The target is a HicB family protein from Streptosporangiaceae: MNKTIKYVVTFENGRWVSRCPTGEVEGVGVAASLSQLERDLAEIHAWAWPESTPGVEFTFDLPEEVAGVVAEYSREKELAETHTKRAAELAVRAAKMLTSHWSEPDTARVMGLSKQRVHQLKVSA

The starting binder is a 70-residue miniprotein: MKLRRDFLLFLQFIFSSPKYRAAFADLFKEMGLSSSEEDIRKFVNSISEEEAEKYADDLRKKFRKIIKEQ

The target offers a helix bearing acidic D40 and E43 beside hydrophobic I44, W47 and A48, followed by loop residues W49 and P50. Another loop, G23 to V28, presents backbone for hydrogen bonding. The binder's first helix spans both regions, its second meets target E26, and its fourth lies against target W47 to P50.

All structures and outcomes here are computed rather than measured, with each mutation's effect inferred from a predicted complex. Mutations always refer to the binder, and each round builds on the best design so far.

Round 1. Are S16→T, N45→D and I67→Q bad news for binding?

Result: Neither good nor bad, as predicted, so the starting design stays. Binder T16 keeps serine's hydrogen bond to the target's V28 backbone, and Q67 still rests on target W49. Binder position 45 makes no lasting contact either way.

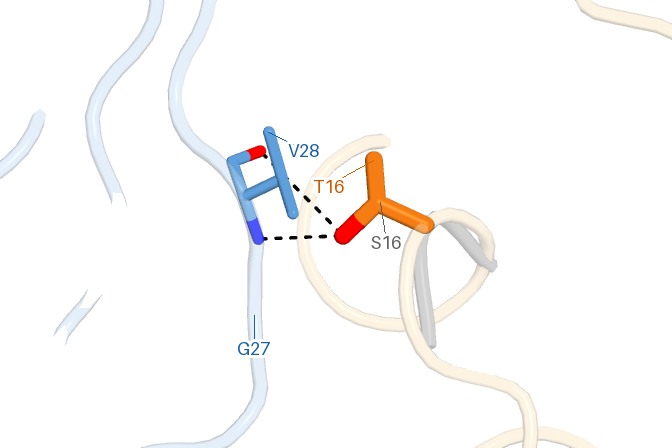
S16→T beside target G27 and V28, with the old side chain gray, the new one orange and target residues blue. Here and below, any dashes link polar atoms that lie close in one sampled model; the text goes by what most predictions agree on, which may be fewer bonds.

Round 2. Does the variant with S17→N, Y20→L and R60→Q lose or gain affinity?

Result: It loses predicted affinity and is set aside. Binder S17 and Y20 lay against target E26, with Y20 bonding to its backbone, while R60 leaned on target W47. The variant cannot be placed reliably, and no single mutation can be blamed.

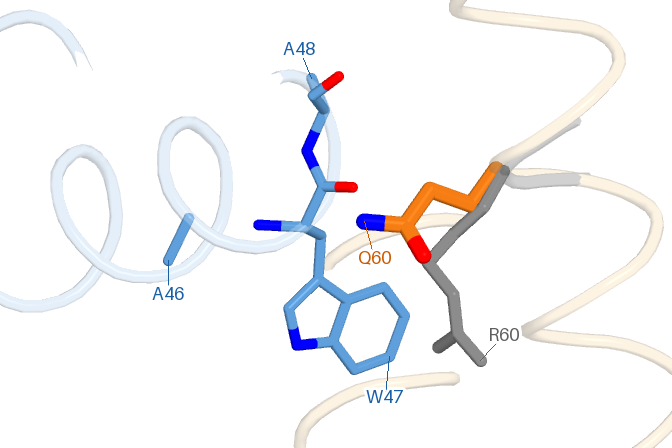
R60→Q overlaid on the earlier pose, near target A46, W47 and A48.

Round 3. Are Y20→R, R64→V and Q70→N favourable for binding?

Result: No, they are predicted to be unfavourable. The original residues all hydrogen-bonded to target backbone: Y20 at E26, R64 at W47 and A48, and Q70 at E24. Disrupting these bonds may be the cost, though the new arrangement is uncertain.

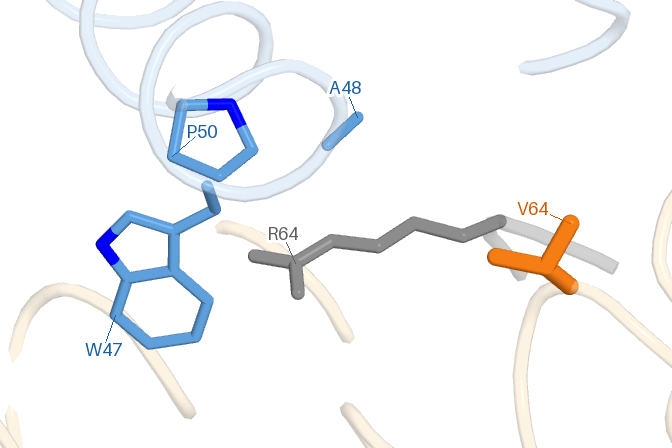
R64→V overlaid on the earlier pose, near target W47, A48 and P50.

Round 4. Would F13→W, A56→G and R64→H give a better binder?

Result: Yes, a far better one in the prediction, and all three are carried forward. Binder W13 keeps phenylalanine's contacts with target V25, G27, V28 and I44, reaches L41, and adds hydrogen bonds to the G27 and V28 backbone. Tryptophan's larger ring and NH donor plausibly suit this mix of hydrophobic surface and open backbone, but its effect is not isolated.

Binder G56 only grazes target W47, while H64 keeps arginine's bond to target A48, drops that to W47 and lies against W49. Elsewhere, binder S17 gains a bond to target E26, and binder K2 loses its salt bridge to target E43.

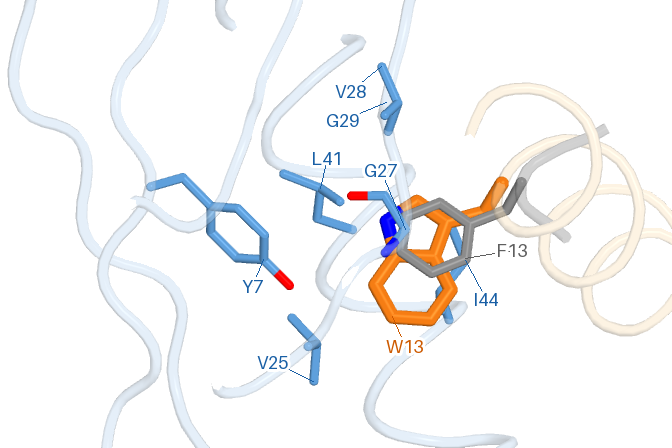
F13→W among target Y7, V25, G27, V28, G29, L41 and I44.

Round 5. How would you characterise the binding outcome of R5→Y with L9→E?

Result: Predicted binding is greatly impaired. Binder R5 formed salt bridges with target D40 and E43, and L9 touched both of those and I44. No dependable complex emerges, but removing a positive charge and adding a negative one probably suits this acidic patch poorly.

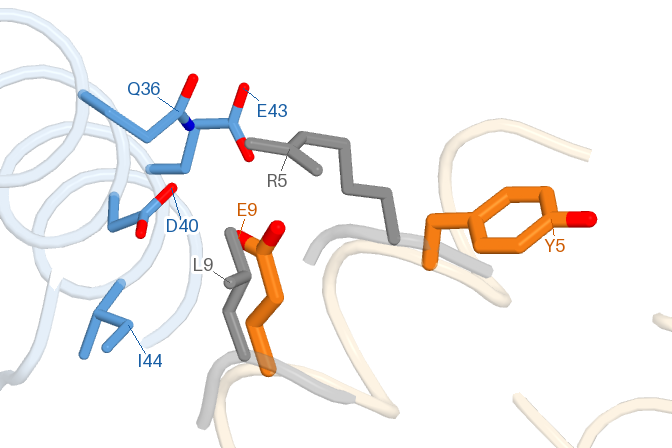
L9→E and R5→Y near target Q36, D40, E43 and I44.

Round 6. What happens to affinity when L9→Y, Y20→F and L59→Y are introduced?

Result: Modelled affinity falls sharply, and the binder's placement becomes unclear. Tyrosine may be too bulky where binder L9 met the target helix, and F20 lacks the hydroxyl for bonding to target E26. Binder L59 had only brushed target W47.

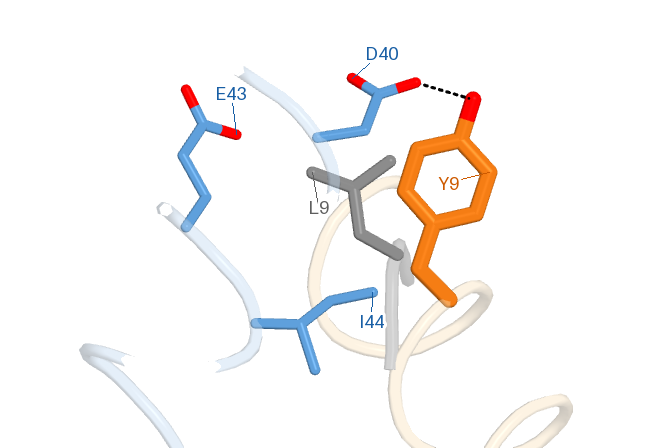
L9→Y near target D40, E43 and I44.

Round 7. Are F7→M, F10→L and W13→I bad news for binding?

Result: Yes, very bad news for predicted binding. Binder F7 and F10 pressed against target W47, while W13 bridged the target's loop and helix. Smaller, non-aromatic replacements may leave these surfaces poorly covered, though there is no trustworthy structure to check.

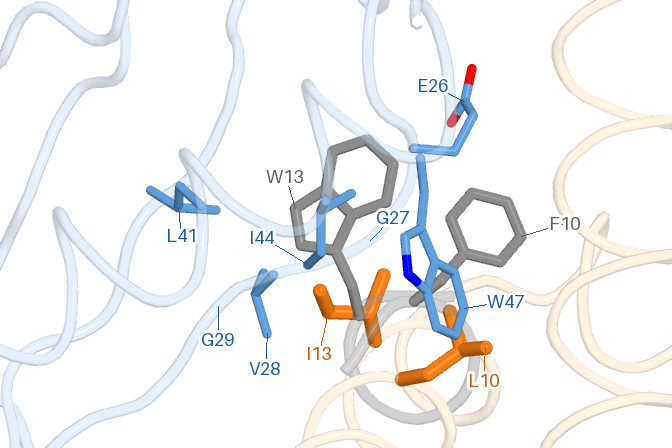
W13→I and F10→L near target E26 to G29, L41, I44 and W47.

Round 8. Does the variant with F7→M and S16→T lose or gain affinity?

Result: It gains predicted affinity and becomes the best design so far. Binder M7 retains contact with target W47, and T16 makes a bond to the target's V28 backbone that serine no longer made. Binder L59 and R60 settle against target W47 and P50 respectively, although binder W13 and S17 give up some contacts. Either mutation could be responsible.

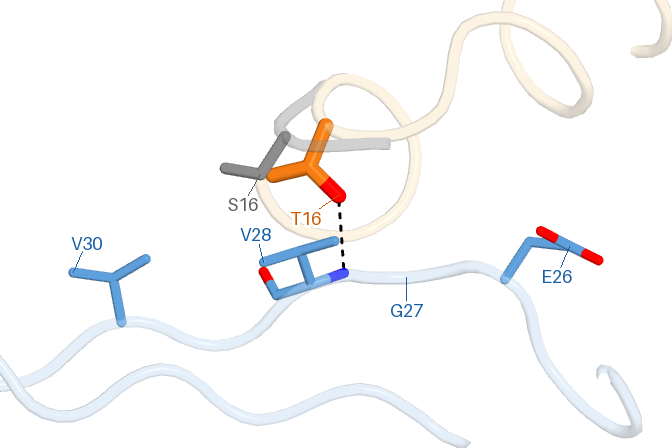
S16→T near target E26, G27, V28 and V30.

Round 9. Are W13→I, R60→W and H64→M favourable for binding?

Result: No, they are computed to be strongly unfavourable, with no clear docking position. The replaced residues bonded to target backbone at G27, W47 and A48 respectively. Isoleucine and methionine side chains cannot donate such bonds, which may explain part of the loss.

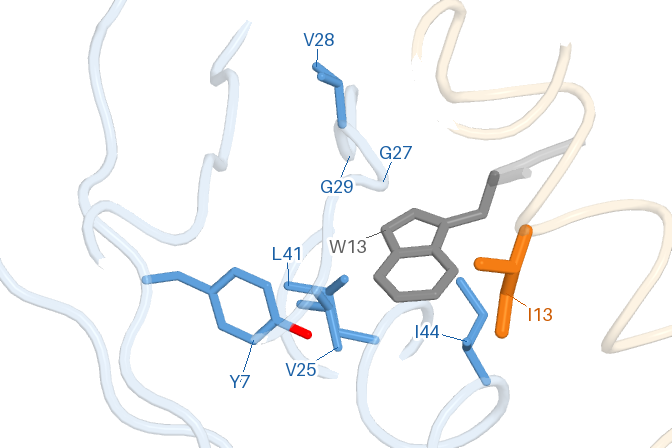
W13→I overlaid on the earlier pose, among target Y7, V25, G27 to G29, L41 and I44.

Round 10. Would D6→G give a better binder?

Result: Yes, a better predicted binder, and G6 is kept. Binder D6 touched target W47 but held its negative charge near target E43. Glycine hardly meets either, and binder R5 now nestles against E43. Relief of charge repulsion probably outweighs the lost packing.

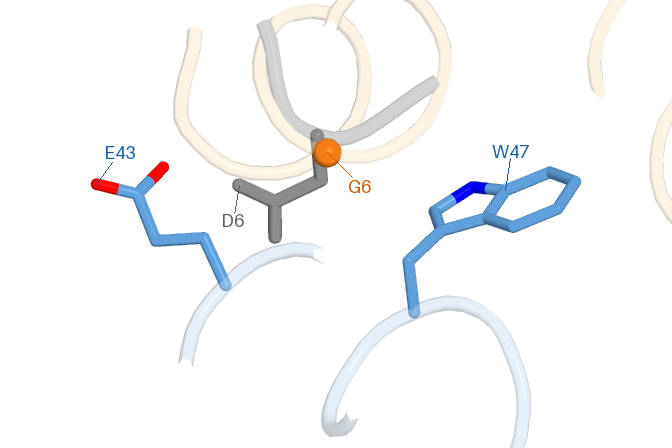
D6→G near target E43 and W47.

Round 11. How would you characterise the binding outcome of F10→V with I67→D?

Result: Modelled binding is severely impaired. Binder F10 covered target W47 and A48, and I67 met target W49. The new geometry is uncertain, but valine may be too short and aspartate too polar for these hydrophobic partners.

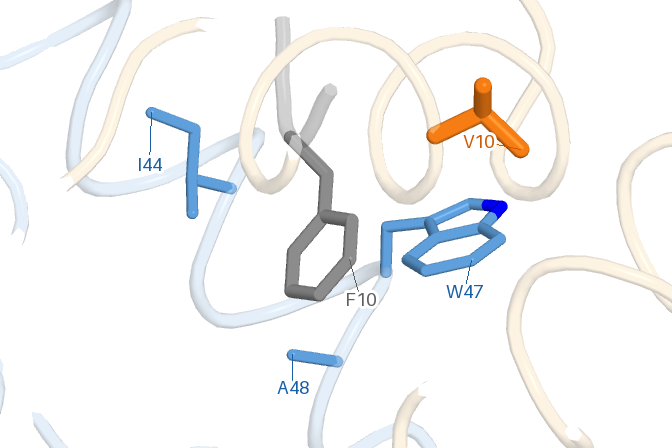
F10→V overlaid on the earlier pose, near target I44, W47 and A48.

Round 12. What happens to affinity with T16→S and S46→N?

Result: Predicted affinity holds about steady, and neither is adopted. Binder S16 still touches target V28 but loses the hydrogen bond, binder W13 rearranges its contacts, and position 46 has no steady partner. Threonine's bond seems dispensable, hinting that M7 mattered in round 8.

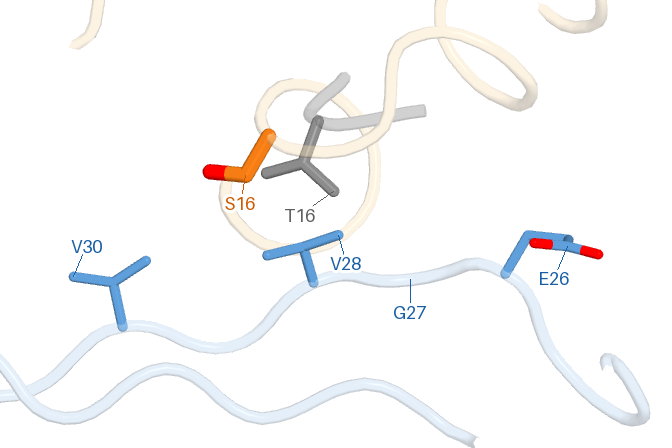
T16→S near target E26, G27, V28 and V30.

Round 13. Are K19→R, Y20→F and Q70→N bad news for binding?

Result: Yes, the prediction is worse. Binder R19 gains a salt bridge with target E26, but F20 loses tyrosine's bond to that residue's backbone while keeping its packing. The shorter N70 bonds to target G23 but no longer to E24. These backbone bonds may be worth more than the added charge pair.

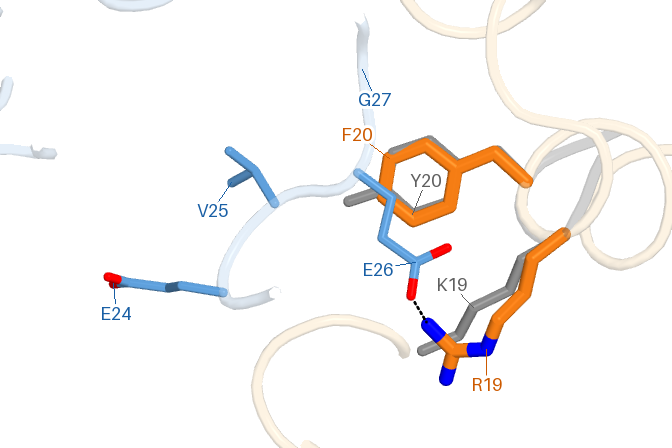
Y20→F and K19→R near target E24, V25, E26 and G27.

Round 14. Does the S17→F variant lose or gain affinity?

Result: It loses a great deal of predicted affinity. Binder F17 keeps serine's contact with target E26 and adds V28, while binder K19 gains a salt bridge and Y20 parts from target V25. The contacts alone do not explain so large a drop; the ring may crowd this binder loop.

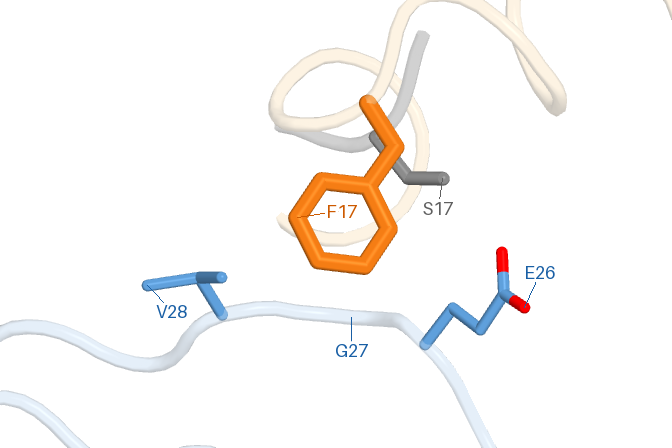
S17→F near target E26, G27 and V28.

Round 15. Are L9→R, F10→Y and R60→E favourable for binding?

Result: No, they are predicted to be highly unfavourable, and no reliable complex forms in the model. Binder L9 lay on target I44, while F10 and R60 both met target W47. Added polarity at positions 9 and 10 may spoil that packing, and glutamate cannot donate arginine's bond to the W47 backbone.

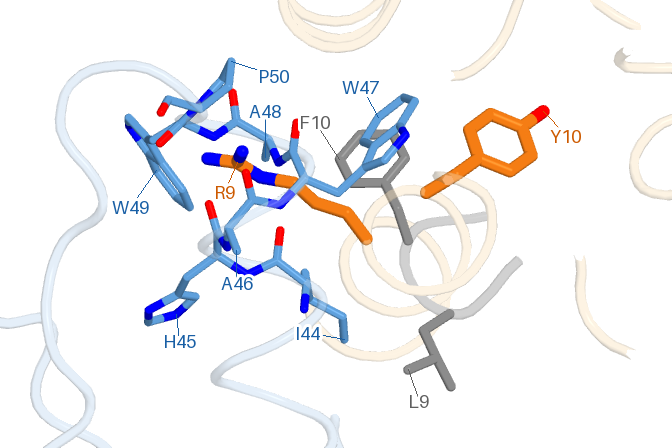
L9→R and F10→Y overlaid on the earlier pose, near target I44 to P50.

Round 16. Would R5→K, L9→F and R60→P give a better binder?

Result: No, a far worse one is expected, with its placement unresolved. Lysine preserves the charge that faced target D40 and E43, but phenylalanine may fit leucine's space poorly. Proline removes the side chain that bonded to target W47 and could distort the binder's fourth helix.

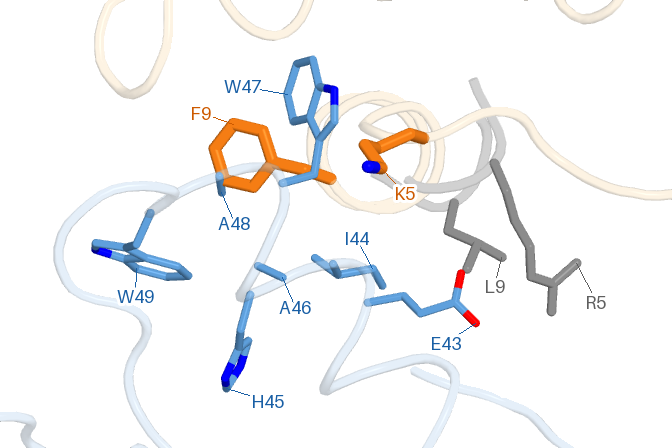
L9→F and R5→K overlaid on the earlier pose, near target E43 to W49.

Round 17. How would you characterise the binding outcome of R5→S?

Result: Predicted binding is essentially unchanged, so R5 stays. Its salt bridges with target D40 and E43 give way to hydrogen bonds from binder S5 and the G6 backbone to E43. The charge appears replaceable, which points toward L9→E, or tyrosine's bulk, as the trouble in round 5.

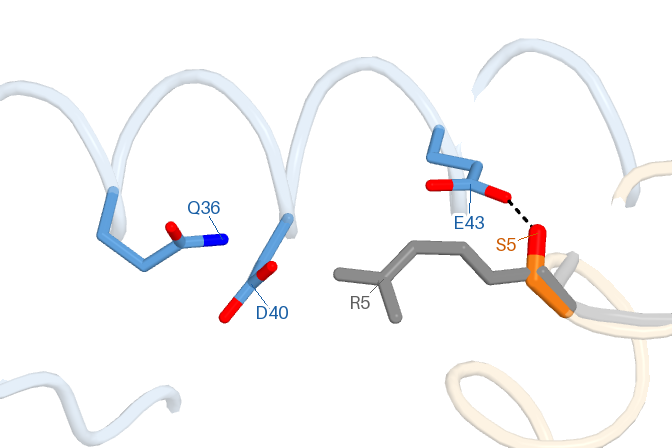
R5→S near target Q36, D40 and E43.

The best design overall carries D6→G, F7→M, F13→W, S16→T, A56→G and R64→H, and has a confidently predicted interface that is far better than the starting one: MKLRRGMLLFLQWIFTSPKYRAAFADLFKEMGLSSSEEDIRKFVNSISEEEAEKYGDDLRKKFHKIIKEQ

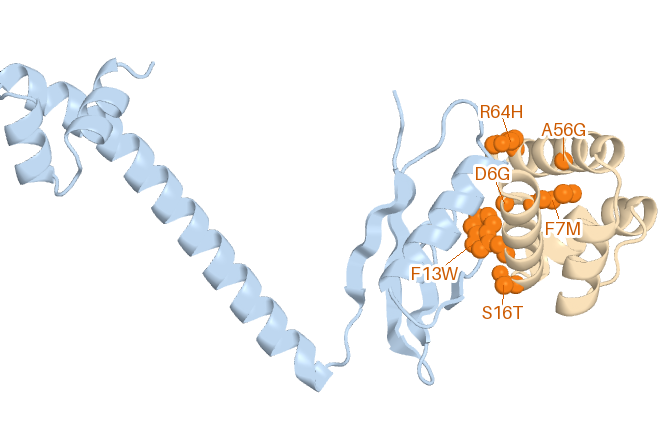
The final complex, with the target pale blue, the binder pale orange and side chains that differ from the start as orange spheres.

Against this target, the predictions favour hydrophobic packing edged by hydrogen bonds to target backbone. At the centre, they favour binder W13 between the target's V25 to V28 loop and I44, with L9 on target I44 and F10 and M7 on target W47. Around these, they favour donors at binder Y20, R60, H64 and Q70, with F63 and I67 against target W49. Most of these preferences come from combined mutations, so individual contributions remain uncertain.

Single mutations give the clearest advice: avoid an acidic residue at binder position 6, beside target E43, and keep position 17 small rather than aromatic. Position 5 accepts arginine or serine, and position 16 appears to accept serine or threonine. Every variant that replaces binder L9, F10, Y20 or R60, or shrinks W13 to isoleucine, is predicted to bind less well.